Substitutions in a minibinder against an ArsR family transcriptional regulator

The target, a bacterial ArsR family transcriptional regulator: MLEVLFGSKNAERVLQYLLSKESGYIREIAQFYEVSPSVIKKQLDKFELANIIVGKNLANIRMYELNKRYAFYEELVALLKKARSTYSDEERMKLIRKKRTRPRANNKPLIMRNKNEK

The starting minibinder, 68 residues long: GEAERRRRLRRLLKADKATAQILTEAMRSFAANAENYSRGDYRELMALLQHMYRRVMGHIGRLERALQ

In silico complex, binder last:
Amino acid sequence: MLEVLFGSKNAERVLQYLLSKESGYIREIAQFYEVSPSVIKKQLDKFELANIIVGKNLANIRMYELNKRYAFYEELVALLKKARSTYSDEERMKLIRKKRTRPRANNKPLIMRNKNEK
Amino acid sequence: GEAERRRRLRRLLKADKATAQILTEAMRSFAANAENYSRGDYRELMALLQHMYRRVMGHIGRLERALQ
Repeated sequence: MLEVLFGSKNAERVLQYLLSKESGYIREIAQFYEVSPSVIKKQLDKFELANIIVGKNLANIRMYELNKRYAFYEELVALLKKARSTYSDEERMKLIRKKRTRPRANNKPLIMRNKNEK
Repeated sequence: GEAERRRRLRRLLKADKATAQILTEAMRSFAANAENYSRGDYRELMALLQHMYRRVMGHIGRLERALQ
């Protein structure tokens, strides 16, 4: 439903991920939806420009979250929840499940690219 | 200080203009796909988008006046 409103399925996916998982970085979101990181980055850049999301550099990863101070934060959340209510129970459960129980969500910041030394 | 305040207001203005562009594109795309929705759903969602658009344009106007 909302993909038409945001111009692509990946636009809605990014926002749904951040609503449900609270935060995320490019590769994590891309892996969750099984899409390339570049299409996720394109959407994150668009939303960050509009201040819909905020990013914070943590070590060598940029972590994103919905901007709760965004002027239309409550309207955005309402739209996202309405769209999520049309998902299958299975898809909705994947979104609302916490990341803590998944080893990949536990992060392996250094094994992937340890850009530094080690 | 005044320079810091104006720089902050300009950042907010740039973000609001980006929001307005996103809403304009959303309304255009939603209207182009109107037949895929019930008339009730279309009216409700379009009214919400138009409400958000009016609010962001009002905020843009206030920011522009503050930067005069």

The site is a largely nonpolar surface of helices and loops, which the binder meets with two helices. Helix 1 runs from the target's Leu49 and Ala50 to its N-terminal Val4 and Leu5, and the loop that follows reaches target Met1. Helix 2 lies against target Phe72 and Leu79 and forms salt bridges with target Glu75 and Lys82. All structures and binding changes here come from a computational model that scores predicted interfaces; none is measured.

Step 1 changes the binder by p.Ala26Ser + p.Asn36Asp + p.Tyr37Phe and is superior to the start by the score. In helix 1, Ser26 keeps alanine's contact with target Leu5 and adds a hydrogen bond to its backbone, while Asp36 grazes target Met1 where asparagine had no stable partner. In the loop, Phe37 gives up tyrosine's hydrogen bond to the target Met1 backbone but rests against target Met1, Leu2 and Val4, a nonpolar group that plausibly suits a ring without a hydroxyl. Their contributions cannot be separated, and all three enter the running best.

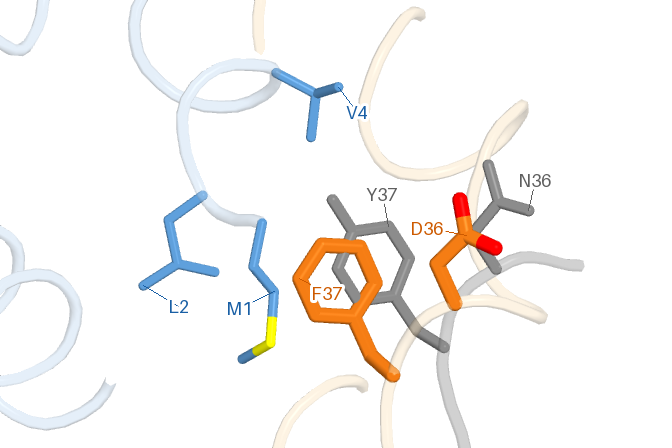
Binder p.Tyr37Phe and p.Asn36Asp, with old side chains in gray, new ones in orange, and target Met1, Leu2 and Val4 in blue. In every panel, a dashed line is a polar contact in that particular model; a bond that most other predictions lack is treated as absent in the text.

Step 2, p.Ala18Leu + p.Ile22Val + p.Leu45Arg, is expected to hurt greatly and is discarded. In the running best, Ala18 touches target Leu49 and Ala50, Ile22 meets target Lys46 and Phe47, and Leu45 on helix 2 leans on target Lys82. The variant cannot be placed reliably, so its contacts are unknown. Arginine may repel that lysine, but the altered shapes on helix 1 could also be responsible.

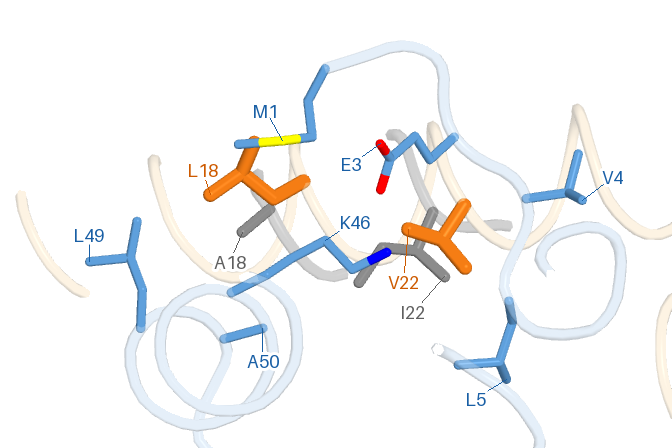
Binder p.Ile22Val and p.Ala18Leu, with target residues including Lys46, Leu49 and Ala50.

In step 3, p.Met52Lys is inferior by the score. Met52 on helix 2 lies against target Phe72 and Glu75. With lysine, the binder adopts a different pose, in which Lys52 forms a salt bridge with target Asp89. A charged tip probably suits the surface around target Phe72 poorly, and the new ion pair does not compensate. Methionine stays.

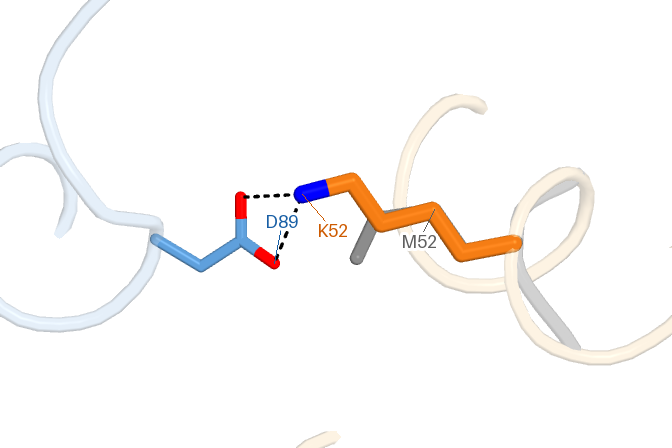
Binder p.Met52Lys and target Asp89, with the old binder laid onto the new pose.

Step 4 combines p.Thr24Ile + p.Ser26Ala + p.Phe37Tyr and is far inferior by the score. Neither side chain at binder position 24 holds a lasting contact. Ala26 lacks the hydrogen bond to target Leu5, and Tyr37 only brushes target Met1 and Val4. Binder Thr19 and Met52 also leave target Phe72. Helix 2 gains contacts elsewhere, including a hydrogen bond from His51 to target Glu75, but the losses apparently outweigh them, and the running best stands.

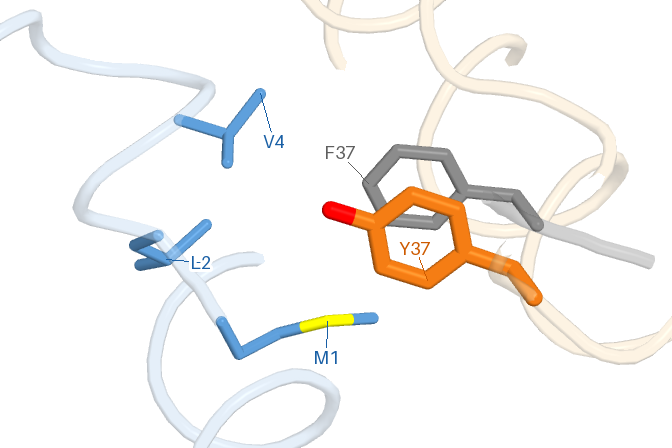
Binder p.Phe37Tyr beside target Met1, Leu2 and Val4.

The substitution in step 5, p.Leu48Tyr, is expected to hurt. Tyrosine touches the same target residues from helix 2 as leucine, Glu75 and Leu79, while binder Phe37 loses target Met1. The local contacts do not explain the result, although the larger ring might shift the binder. Leucine is retained.

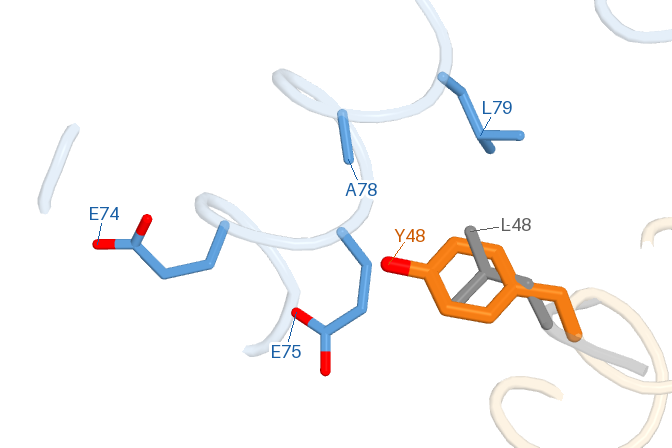
Binder p.Leu48Tyr with target Glu74, Glu75, Ala78 and Leu79.

With p.Phe30Asn + p.Phe37Ala + p.Glu44Thr, step 6 is far inferior by the score and is dropped. Beforehand, Phe30 covers target Leu5, Phe37 covers target Met1, Leu2 and Val4, and Glu44 just reaches target Lys82. Afterward, no dependable binding arrangement emerges. Removing two rings from the nonpolar N-terminal patch is a plausible cause, though no substitution is tested alone.

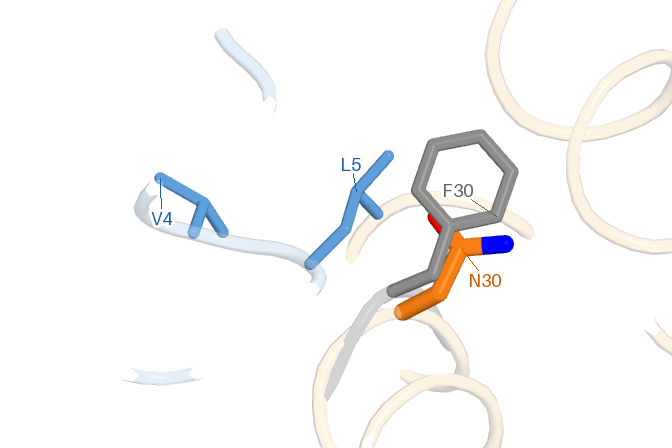
Binder p.Phe30Asn with target Val4 and Leu5.

Step 7, p.Ala18Asp, is expected to hurt severely. Alanine's methyl group sits against target Leu49 and Ala50, whereas the aspartate variant has no trustworthy placement. Burying a carboxylate strips away its water, and these nonpolar side chains offer nothing in return, which likely explains the result. Alanine stays.

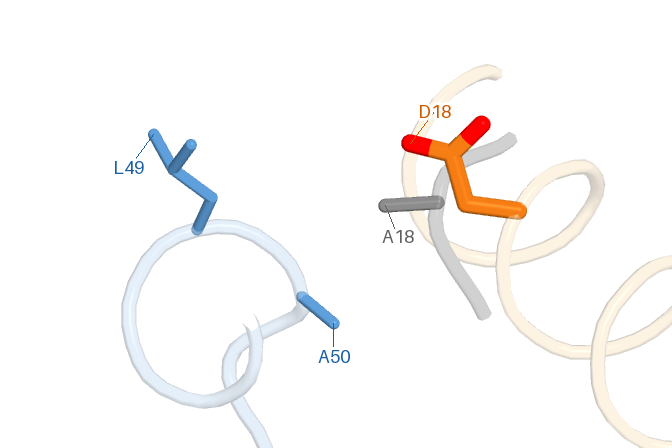
Binder p.Ala18Asp with target Leu49 and Ala50.

In step 8, p.Asp41Gly leaves the design inferior by the score. Asp41 on helix 2 forms a salt bridge with target Lys82, while glycine makes no persistent contact. Binder Thr19 also loses target Phe72, and binder Phe30 loses target Leu5. Both the missing charge and glycine's tendency to loosen helices may contribute, and aspartate is kept.

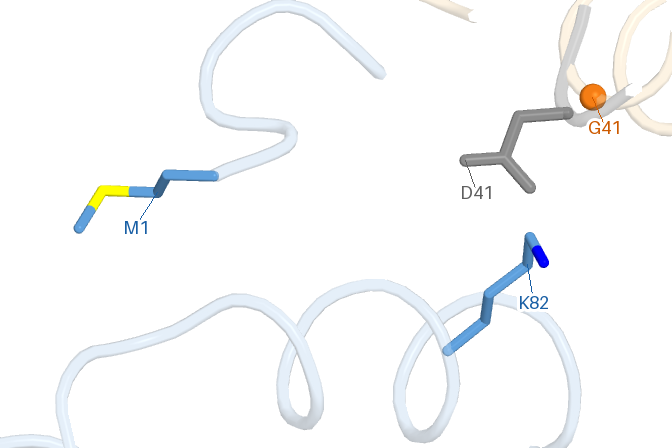
Binder p.Asp41Gly with target Met1 and Lys82.

Step 9 introduces p.Lys14Gln + p.Ala15Val + p.Ser29Lys, which together are expected to hurt greatly. Along helix 1 of the running best, Lys14 meets target Leu49, Ala15 meets target Ala50 and Asn51, and Ser29 hydrogen-bonds to the backbone of target Val4. The variant's position on the target is uncertain. Enlarging two small contact residues may crowd the interface, but the cause is not isolated, and none of the three is kept.

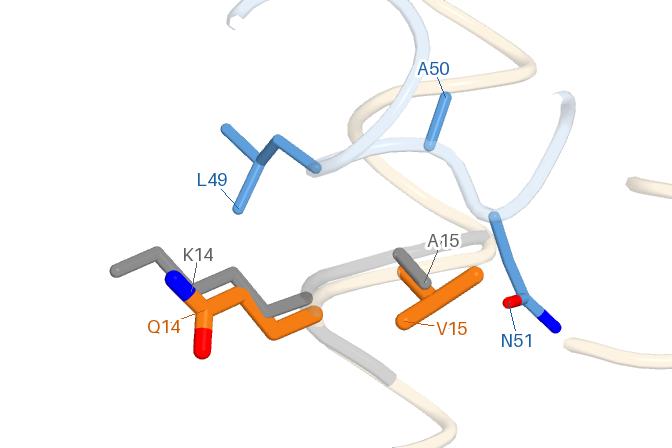
Binder p.Ala15Val and p.Lys14Gln with target Leu49, Ala50 and Asn51.

Step 10, p.Lys14Tyr + p.Arg55Trp, is far inferior by the score and is set aside. Tyr14 preserves the contact with target Leu49. On helix 2, Trp55 keeps target Phe72 and reaches target Ala71, but cannot reproduce arginine's salt bridge with target Glu75. Packing also disappears between binder Thr19 and target Phe72, and between binder Ser29 and target Val4. The lost ion pair is a reasonable but unproven explanation.

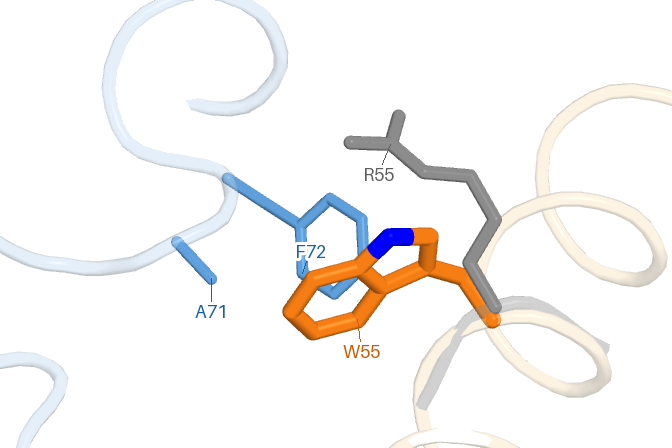
Binder p.Arg55Trp with target Ala71 and Phe72, the old binder laid onto the new pose.

In step 11, p.Ser26Leu is expected to hurt. Leucine touches target Phe6 as well as Leu5 but forfeits serine's hydrogen bond to the target backbone, and binder Thr19 leaves target Phe72. A small hydroxyl-bearing side chain seems to suit this target loop better than added nonpolar bulk, so serine remains.

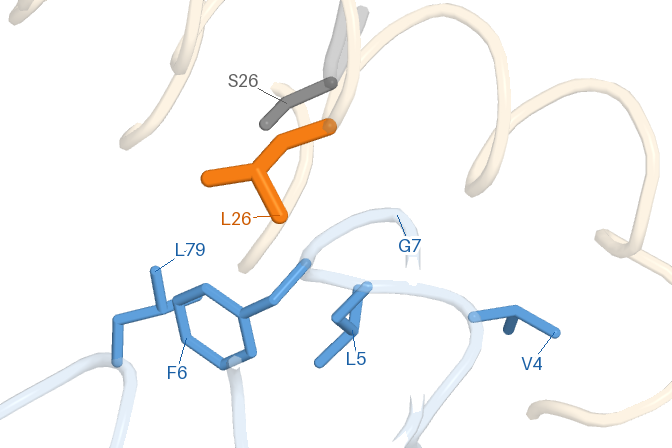
Binder p.Ser26Leu with target Val4, Leu5, Phe6, Gly7 and Leu79.

Step 12 makes p.Phe30Leu + p.Phe37Tyr + p.His59Gln, and the result is far inferior by the score. Leu30 still meets target Leu5, and Gln59 skims target Ala71 and Phe72 where histidine had no stable contact. Tyr37 trades phenylalanine's packing for a hydrogen bond to the backbone of target Met1. New contacts from binder Glu44 to target Lys82 and binder His51 to target Glu75 do not rescue the variant, which is discarded. Tyr37 is a suspect because step 4 shares it, though neither step isolates it.

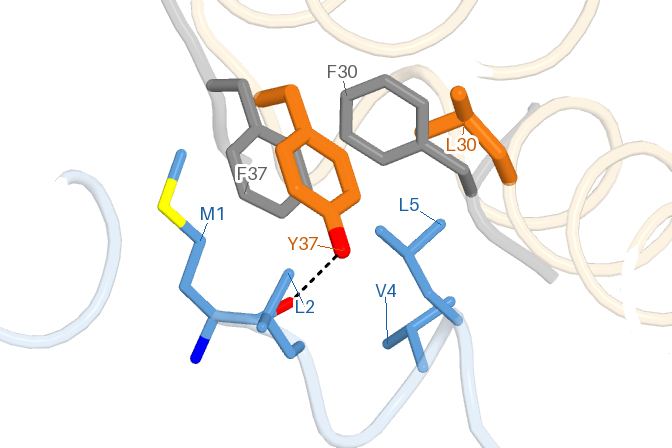
Binder p.Phe37Tyr and p.Phe30Leu with target Met1, Leu2, Val4 and Leu5.

Step 13, p.Ile22Glu, is expected to hurt badly. Isoleucine rests against target Lys46 and Phe47, and with glutamate no reliable complex is predicted. Although a nearby lysine might seem to invite an acid, the position probably needs nonpolar contact with the lysine's carbon chain and the neighboring phenylalanine. Isoleucine stays.

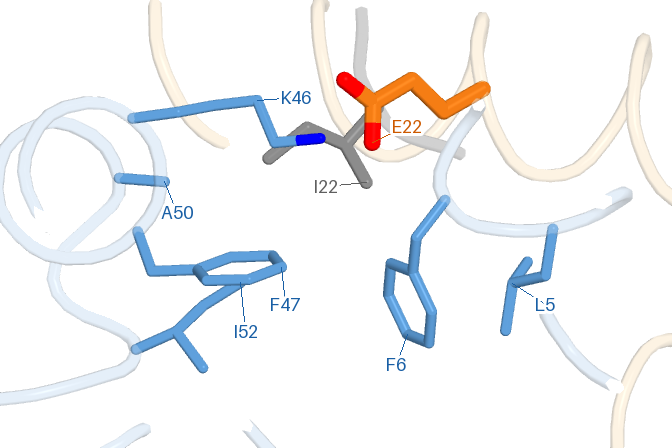
Binder p.Ile22Glu with target residues including Phe6, Lys46 and Phe47.

In step 14, p.Met52Tyr is far superior by the score and joins the running best. Tyrosine keeps methionine's contacts with target Phe72 and Glu75, extends to target Tyr70, Leu76 and Leu79, and hydrogen-bonds to that Tyr70. Its ring appears to fill the space more completely while its hydroxyl finds a partner. Helix 1 adjusts too: Ile22 reaches target Phe6, Ser26 bonds to that residue's backbone, and Phe30 gains target Val4. Meanwhile, binder Ala18 loses target Leu49, and binder Thr19 loses target Tyr70 and Phe72.

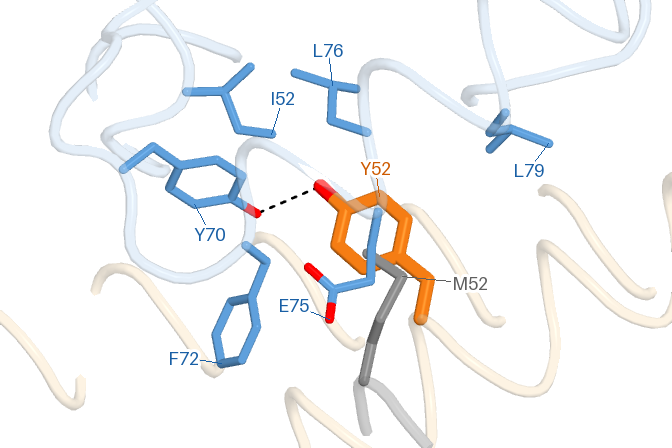
Binder p.Met52Tyr with target Ile52, Tyr70, Phe72, Glu75, Leu76 and Leu79.

Step 15, p.Ala18Ile + p.Phe30Leu, is expected to help, and both substitutions are carried forward. Ile18 spans target Leu49 and Ala50, where alanine was touching only the latter. Leu30 merely grazes target Val4, whereas phenylalanine covered target Val4 and Leu5. Elsewhere, binder Phe37 gains target Thr86, binder Asp41 settles against target Lys82, and the binder's own Leu49 loses target Leu5. Fuller nonpolar contact at position 18 may account for the gain, but the credit belongs to the pair. The result also cautions against blaming size at position 18 alone for step 2.

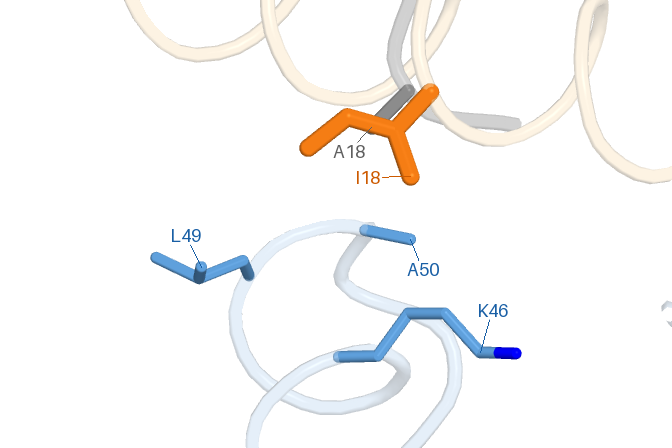
Binder p.Ala18Ile with target Lys46, Leu49 and Ala50.

Step 16, p.Ala15Leu + p.Tyr52Met, is far inferior by the score and is not kept. Leu15 adds target Asn51 to alanine's contact with target Ala50. Met52 holds only target Phe72 and Glu75, losing tyrosine's hydrogen bond and wider reach. Among other shifts, binder Ser26 moves its hydrogen bond from target Phe6 to Leu5, binder Ile22 loses target Lys46, and binder Phe37 loses target Thr86. Given step 14, removing the tyrosine is probably the main cost.

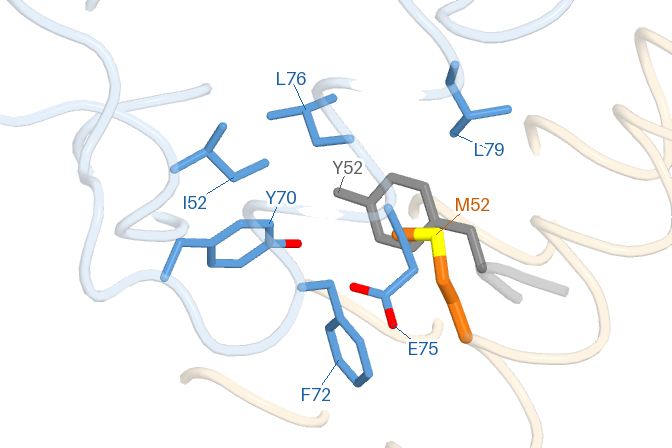
Binder p.Tyr52Met with target Ile52, Tyr70, Phe72, Glu75, Leu76 and Leu79.

The best design overall comes from step 15 and is far superior to the start by the score, with a confidently predicted interface. It carries p.Ala18Ile + p.Ala26Ser + p.Phe30Leu + p.Asn36Asp + p.Tyr37Phe + p.Met52Tyr.

Its sequence: GEAERRRRLRRLLKADKITAQILTESMRSLAANAEDFSRGDYRELMALLQHYYRRVMGHIGRLERALQ

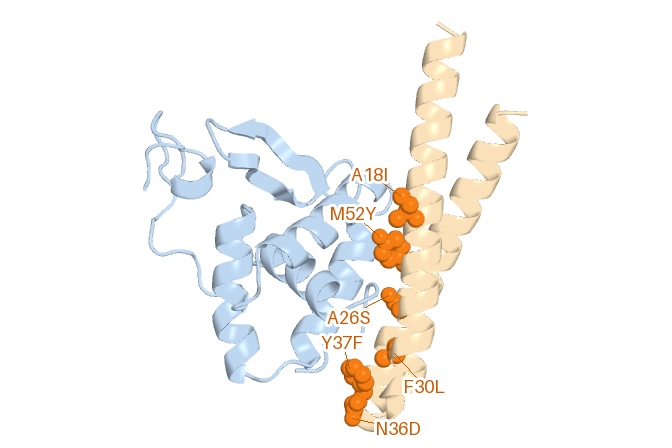
The whole final complex, with the target in pale blue, the binder in pale orange, and side chains that differ from the start as orange spheres.

Against this target, the predictions most clearly favor tyrosine at binder position 52, where it can pack among target Phe72, Leu76 and Leu79 and hydrogen-bond to target Tyr70. Around it on helix 2, they favor leucine at 48, aspartate at 41 opposite target Lys82 and, less certainly, arginine at 55 opposite target Glu75. On helix 1, they favor nonpolar side chains such as isoleucine at 18 and 22, and a small hydrogen-bonding serine at 26. Binder Ser29 and Phe37 also appear to suit the target's N-terminal stretch, although that evidence comes from combined substitutions.

The predictions disfavor acids at binder positions 18 and 22, lysine at 52, leucine at 26, tyrosine at 48 and glycine at 41. Overall, they favor an uncharged, closely fitting core, with hydroxyl groups where the target offers a partner and salt bridges along the edge.